Side-chain replacements in an antibody Fv against an MmcQ/YjbR family protein

The target is an MmcQ/YjbR family DNA-binding protein from Lactobacillaceae: MQLAELVELVVDHTDGYECFPFNKPTRHEKIIWHVVKHQSNDKIIAMVFEKDDELLIDLKLTIEHGQQMRLIRGVEPGFHMNKEHWNTVYVNATDLTVNELINMIKESAELTI

Our starting Fv, with its heavy chain (HC) and light chain (LC) each numbered sequentially: VH: QVQLQESGPGLVKPSETLSLTCTVSGFSLIYAFLHWVRQAPGKGLEWLGVIPVYEPPTYNTPFTSRLTISVDTSKNQFSLKLSSVTAADTAVYYCARLRFKAFAHWGQGTLVTVSS VL: EIVLTQSPDFQSVTPKEKVTITCRASQSVYRNLHWYQQKPDQSPKLLIKHASELASGIPSRFSGSGSGTDFTLTINSLEAEDAATYYCQQSSKTPWTFGQGTKLEIK

Modelled complex:
């Protein structure tokens, strides 16, 4: 899966829109953060980024569900987000199915309303 | 190249079922959202519904009792069935591919006439 | 259901003039408002997505603006090939809806 396809997947399964709040021209941020926010309230649904040649997505889950999903290969505590609620998925290295990833995207959107 | 092509009978009798197929190529169906839109002669565009591959379809409210949208990923085909048709269902029927919430790709359209 | 009302319904325009078409939504669609061009016997063609983003391959004389309920499509310096019907469309809330269309003709 490519970065643009992952951003599209998030946008098309949620009420989200892509923006770049952490990559303003005056900042020296090396990671390009593709942030998807709710159209309705501007809260973050997901953050899509590349690091060390890995495609990554940060998603919010309940604490209990996040702890369970972290038992799956390629699901880790959130990078640059609250580690209790946010989880990082190594999209091209994970044992998650596409359906499981879509369900996590939808849960992140539900929890961030 | 992304391609969408509608096919089906151009003439359907009143009270019968209109059945159309959209054959697609040039993109993966796994992540795709395919929509059906129609246009009565000389009129505007009307959204009929959508099917994501992993989810049930969503239909426009007036069509919930008559419309079935389905996908066959093994054939790269999306299908539309509209039951109990009347002259009001005469239209050009389009399939369209969604990209970032906008209809980026459209089929050529197929005219379906409902007449005795 | 979100109703989109376009204005005008029809306009006859001289080449090289500026054309403005408006779309008003019955409730906020945020920036989930898109513009399409349709020529006779052709499929619609995406012009503008998300209120103001020019679609791939669309000439820079087309532009869009607005958010919430009030949106504008602008054609700066109309060309003969721009004679068509233009539709706005919202993707904020199902059922997705289109405006009634604005037909542009060349004088």
């Amino acid at each position: 899966m490519q970065l643009a396809e992952l951003v599209e997947l998030v946008v098309d399964h949620t009420d989200g829109y892509e923006c770049f709040p952490f990559n303003k021209p005056t900042r020296h941020e090396k990671i390009i953060w593709h942030v998807v926010k709710h159209q309705s309230n501007d809260k973050i649904i997901a953050m899509v980024f590349e690091k060390d040649d890995e495609l990554l997505i940060d998603l919010k889950l309940t604490i209990e569900h996040g702890q369970q999903m972290r038992l799956i290969r390629g699901v880790e505590p959130g990078f640059h987000m609250n580690k209790e609620h946010w989880n990082t998925v190594y999209v091209n290295a994970t044992d998650l199915t596409v359906n499981e990833l879509i369900n996590m995207i939808k849960e992140s959107a539900e929890l961030t309303i | 190249q992304v391609q969408l092509q509608e096919s089906g009978p151009g003439l359907v009798k009143p009270s019968e079922t209109l059945s159309l197929t959209c054959t697609v190529s040039g993109f993966s169906l796994i992540y795709a959202f395919l929509h059906w839109v129609r246009q009565a002669p000389g009129k505007g565009l009307e959204w009929l519904g959508v099917i994501p591959v992993y989810e049930p379809p969503t239909y426009n409210t007036p069509f919930t009792s008559r419309l079935t949208i389905s996908v066959d990923t093994s054939k790269n085909q999306f299908s539309l069935k509209l039951s109990s048709v009347t002259a009001a269902d005469t239209a050009v029927y389009y399939c369209a591919r969604l990209r970032f919430k906008a209809f980026a790709h459209w089929g050529q359209g197929t005219l379906v006439t409902v007449s005795s | 259901e979100i109703v989109l009302t376009q204005s005008p319904d029809f306009q006859s325009v001289t080449p090289k003039e500026k054309v403005t078409i408006t779309c008003r939504a019955s409730q906020s669609v945020y920036r989930n408002l898109h513009w399409y061009q349709q020529k006779p016997d052709q499929s619609p063609k995406l012009l503008i997505k998300h209120a103001s983003e020019l679609a791939s391959g669309i000439p820079s004389r087309f532009s869009g603006s607005g958010s919430g309920t009030d949106f504008t499509l602008t054609i700066n310096s109309l060309e003969a090939e721009d004679a068509a019907t233009y539709y706005c469309q919202q993707s904020s809330k199902t059922p997705w809806t289109f405006g009634q269309g604005t037909k542009l003709e060349i004088k």

All the structures and outcomes that follow are computed rather than measured, and real binding may differ.

1. We begin with HC E55D, in CDR-H2, and predicted binding is about the same. HC Glu55 forms a hydrogen bond with target His13 and a salt bridge with target Lys106. The shorter aspartate keeps only the salt bridge, which suggests that the hydrogen bond adds little. The starting design remains the current lead.

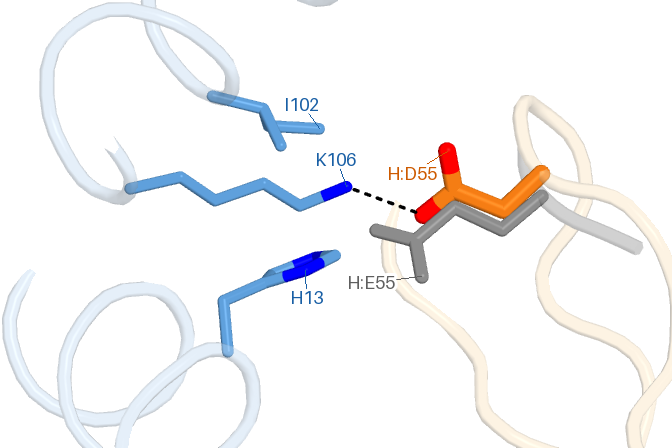
HC E55D beside target His13, Ile102 and Lys106, with the old side chain gray, the new one orange and target residues blue. The close-ups each come from a single predicted structure, whose polar contacts are dashed; the text counts only contacts that most of the models share.

2. LC T94S, in CDR-L3, comes out level in the prediction. Serine keeps the hydroxyl and drops a methyl group, and neither residue makes lasting contact with the target. We keep threonine.

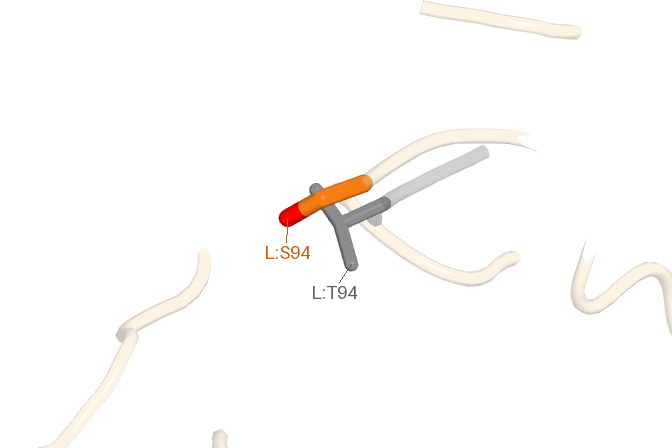
LC T94S, with no target residue near enough to draw.

3. HC F103L, in CDR-H3, outperforms the current lead in silico. An aromatic ring gives way to a smaller hydrophobic side chain, but neither engages the target steadily, so the contacts do not explain the gain. This mutant becomes the current lead.

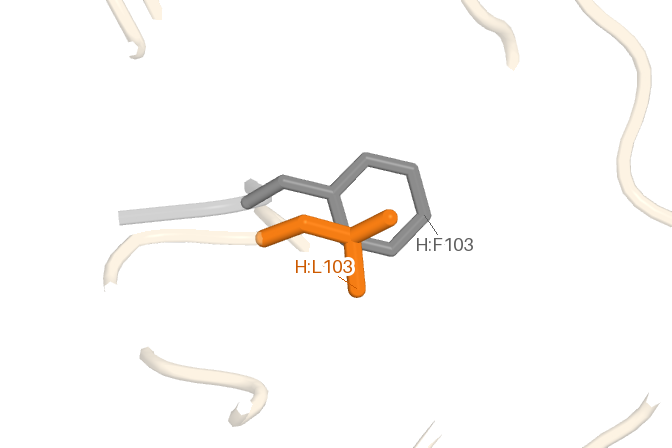
HC F103L, with no target residue in drawing range.

4. With LC A51I, in CDR-L2, predicted binding is stronger. Isoleucine adds hydrophobic bulk, yet like alanine it has no stable partner on the target. An effect on loop packing is possible, though that is a guess. We carry the replacement forward.

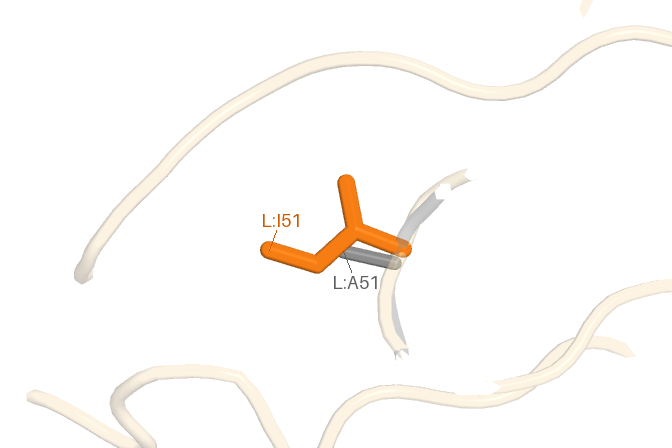
LC A51I, with no target residue close enough to show.

5. HC L98H+K101Y, both in CDR-H3, comes out far behind in the prediction. In the current lead, HC Leu98 rests against target Asp12. HC Lys101 lies along target Val11 and Asp12, hydrogen-bonding to Asp12 through its own backbone and also to the backbone of target Thr14. The model cannot place the mutant reliably, so we have no new contacts to read. Rigid rings may fit this close arrangement poorly, but we cannot tell which replacement is responsible. Neither is kept.

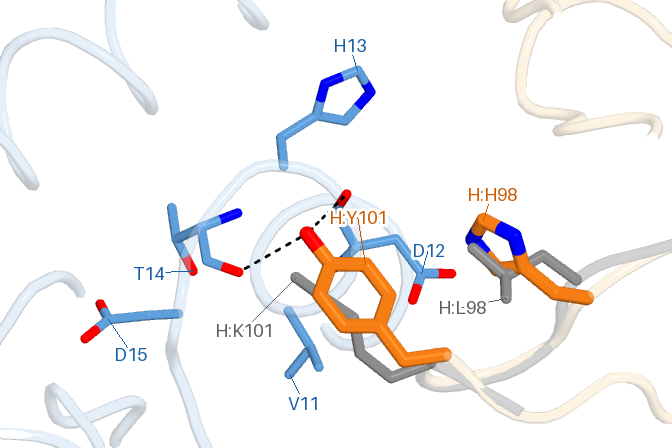
HC L98H+K101Y beside the target stretch from Val11 to Asp15.

6. LC R31I, in CDR-L1, leaves predicted binding essentially unchanged. LC Arg31 touches target Tyr17, and its backbone hydrogen-bonds to target Gln39. Isoleucine preserves these interactions and also leans on Gln39, so the positive charge appears dispensable. With nothing gained, arginine stays.

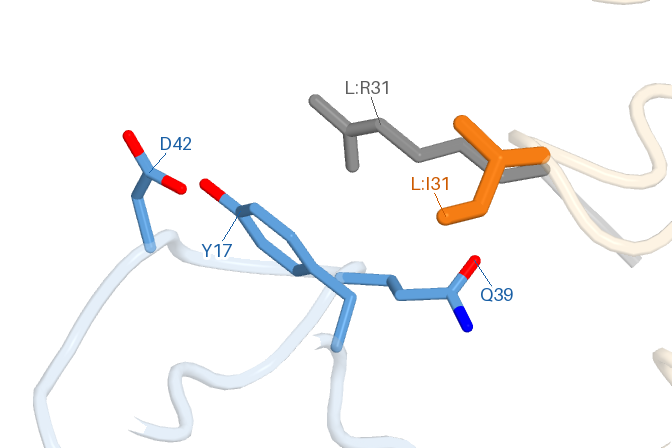
LC R31I near target Tyr17, Gln39 and Asp42.

7. The mutant HC Y31L + LC T94Y is more likely to bind, by the model. In CDR-H1, HC Tyr31 covers target Met1, Leu9 and Val98, whereas leucine sits against target Glu5 and Leu9. HC Tyr54 also gains contact with target Ile102. LC position 94 has no persistent target contact before or after. Perhaps the smaller leucine lets the HC loops settle differently on the target's helices, but the replacements come together and neither can take the credit alone. Both enter the current lead.

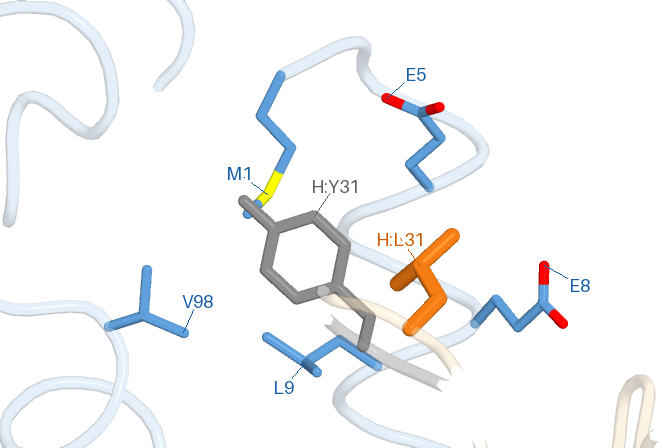
HC Y31L among target Met1, Glu5, Glu8, Leu9 and Val98.

8. HC I30W, in CDR-H1, performs about as well as the current lead in silico. HC Ile30 touches target Val98, and the broad tryptophan ring extends that reach to target Met1, Glu5 and Leu9. Meanwhile, neighboring HC Leu31 loses its contact with Leu9, so the ring may partly be taking over surface that is already covered. We retain isoleucine.

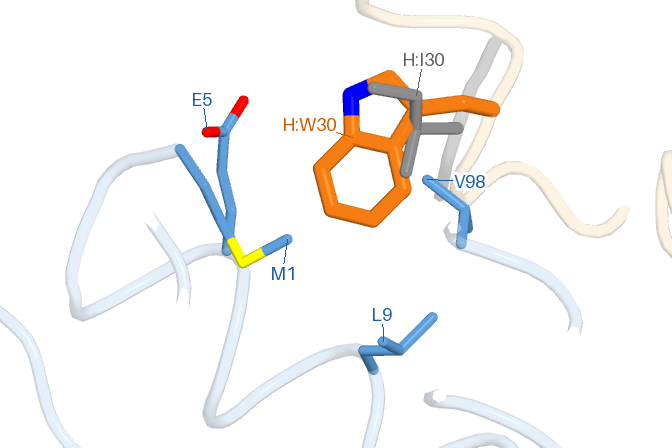
HC I30W with target Met1, Glu5, Leu9 and Val98.

9. For HC Y54F, in CDR-H2, the prediction is roughly a tie. HC Tyr54 lies against target Val98 and Ile102, while phenylalanine keeps only Val98. The ring seems to serve this hydrophobic patch with or without its hydroxyl. The current lead keeps tyrosine.

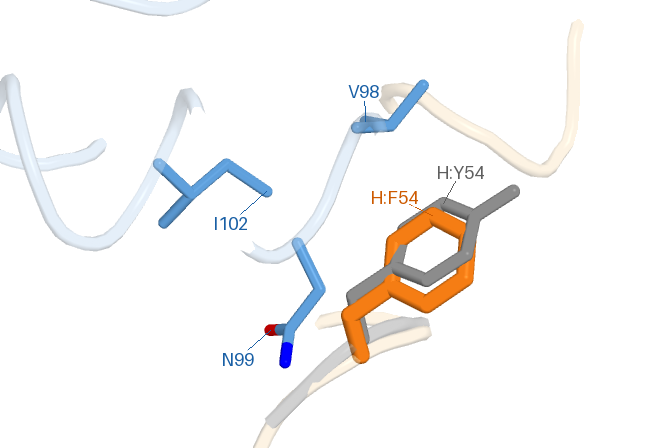
HC Y54F facing target Val98, Asn99 and Ile102.

10. With HC L98F, predicted binding is far weaker. Leucine sits against target Asp12, and with phenylalanine the model finds no trustworthy arrangement of the complex. Here the replacement stands alone, so a change at this CDR-H3 position is enough to cause the loss. A plausible reading is that there is no room for a ring, which would also fit the earlier mutant containing histidine. Leucine stays.

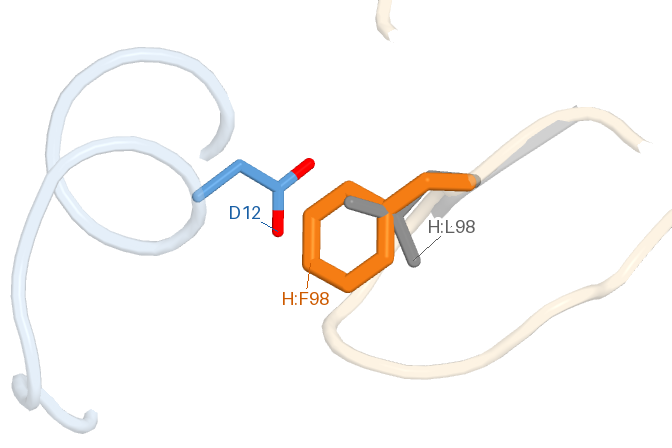
HC L98F, superimposed on the current lead's pose, beside target Asp12.

11. HC F33Y, in CDR-H1, underperforms by a wide margin in silico. HC Phe33 nestles against target Asp12 and His13. Tyrosine still touches His13 and even hydrogen-bonds to it, but the Asp12 contact disappears, and HC Tyr54 loses target Ile102. Accommodating the hydroxyl may shift the loops at a cost that the new bond cannot repay. We keep phenylalanine.

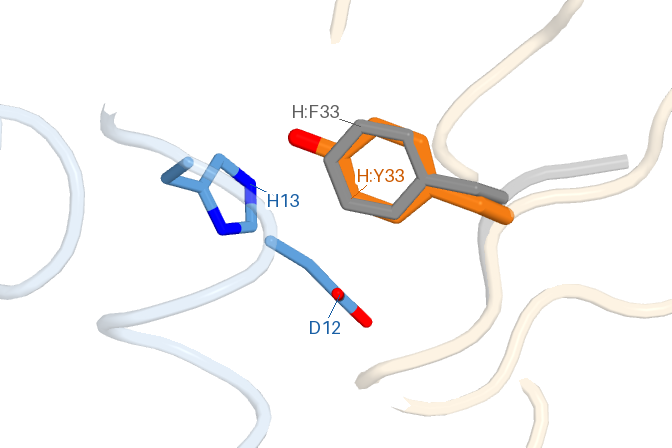
HC F33Y next to target Asp12 and His13.

12. HC P52T, in CDR-H2, comes out ahead in the prediction. Proline only grazes target His13, and threonine has no consistent target contact. Elsewhere, however, HC Leu31 now reaches target Met1, and HC Tyr54 reaches target Asn99. Removing proline's backbone constraint may help these residues seat themselves. This mutant is now the current lead.

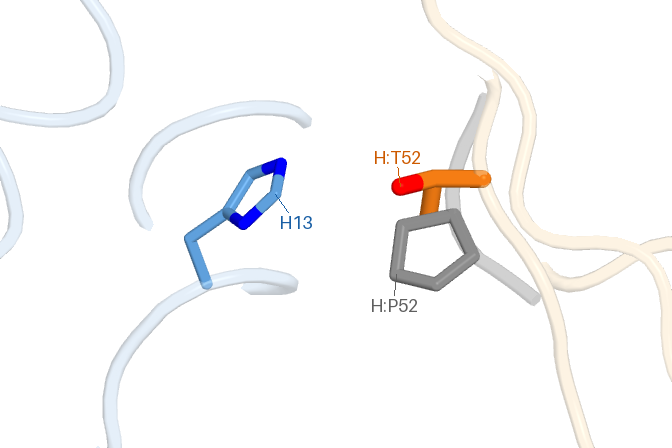
HC P52T near target His13.

13. By the model, HC E55W+K101R is far less likely to bind. At HC position 55, tryptophan lies against target His13, Ile102 and Lys106 but gives up glutamate's salt bridge to Lys106. At HC position 101, arginine retains contact with target Val11 and the hydrogen bonds to target Asp12 and Thr14. It loses lysine's packing against Asp12 and the hydrogen bond that lysine by now makes to the Val11 backbone. The missing charge pair, the altered CDR-H3 fit or both could be responsible. We adopt neither replacement.

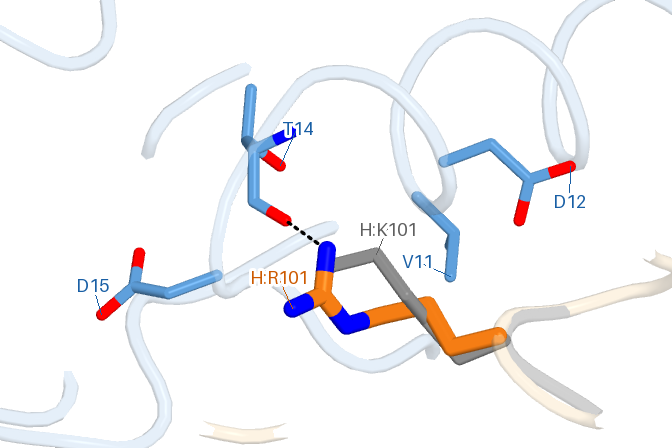
HC K101R with target Val11, Asp12, Thr14 and Asp15.

14. For HC L98A + LC Y94S, predicted binding is weaker. HC Ala98 lacks leucine's contact with target Asp12 and merely brushes target Glu8, while HC Lys101 no longer packs against target Val11. Alanine may be too small to support the loop. LC position 94 still has no steady target contact, but we cannot exclude a contribution from it. The current lead stands.

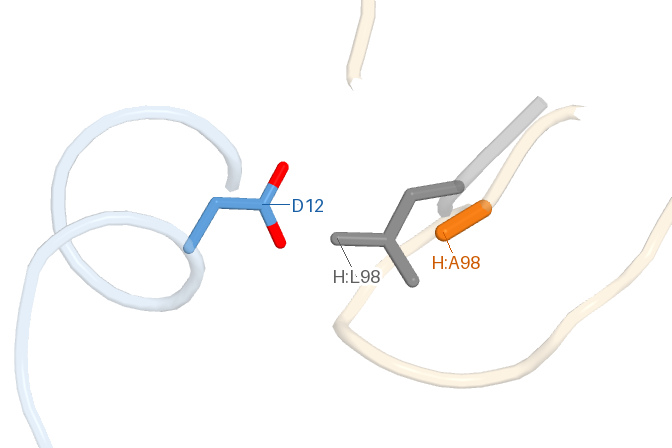
HC L98A beside target Asp12.

15. HC F33Y+E55T falls far behind in the prediction. It alters the ring that meets target Asp12 and His13 and removes the charge that pairs with target Lys106. No reliable complex emerges, so the new contacts are unknown. HC F33Y is already costly on its own, which leaves the effect of threonine unresolved. Both replacements are dropped.

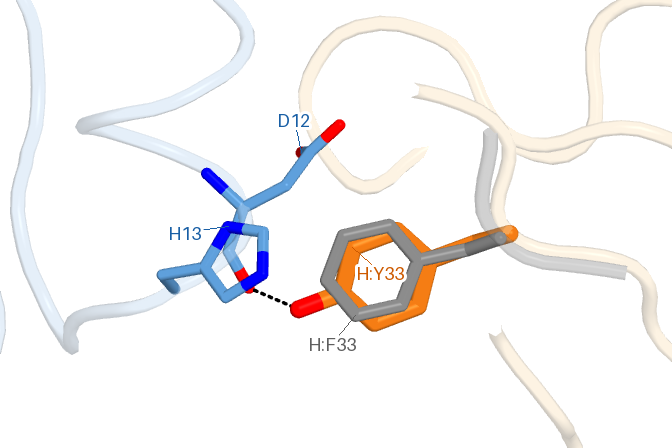
HC F33Y with target Asp12 and His13.

The best design overall is mutant 12, which carries HC Y31L+P52T+F103L and LC A51I+T94Y. Its predicted binding is far stronger than that of the starting Fv, and its interface is modelled with confidence.

Here is its sequence: VH: QVQLQESGPGLVKPSETLSLTCTVSGFSLILAFLHWVRQAPGKGLEWLGVITVYEPPTYNTPFTSRLTISVDTSKNQFSLKLSSVTAADTAVYYCARLRFKALAHWGQGTLVTVSS VL: EIVLTQSPDFQSVTPKEKVTITCRASQSVYRNLHWYQQKPDQSPKLLIKHISELASGIPSRFSGSGSGTDFTLTINSLEAEDAATYYCQQSSKYPWTFGQGTKLEIK

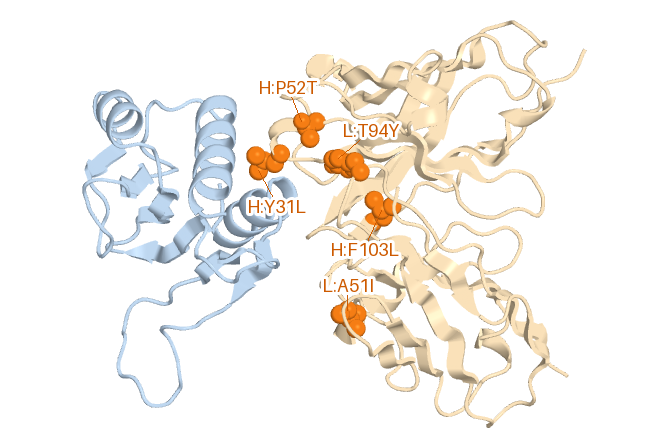
The whole final complex, with the target pale blue, the binder pale orange and side chains that differ from the start as orange spheres.

So what does this target want from a binder? The predictions favor a close fit around target Asp12, with phenylalanine at HC 33, a medium-sized aliphatic leucine at HC 98 and a slender lysine at HC 101, although that lysine is only ever replaced in pairs. Alongside them, HC Arg99 forms a salt bridge with target Glu8, HC Phe100 covers target Val7, Glu8 and Val11, and LC Tyr30, Arg31 and Asn32 gather around target Gln39. Of this group, only LC Arg31 is tested, and it tolerates isoleucine.

On the helix bearing target Val98, Ile102 and Lys106, the model accepts tyrosine or phenylalanine at HC 54 and either acidic residue at HC 55. It also favors HC Leu31, against target Met1 and Glu5, in combination with LC Tyr94, as well as HC Thr52, HC Leu103 and LC Ile51, which seem to act indirectly. The predictions argue against tyrosine at HC 33 and a ring at HC 98 and, less certainly, against shrinking HC Leu98, enlarging HC Lys101 or giving up the negative charge at HC 55.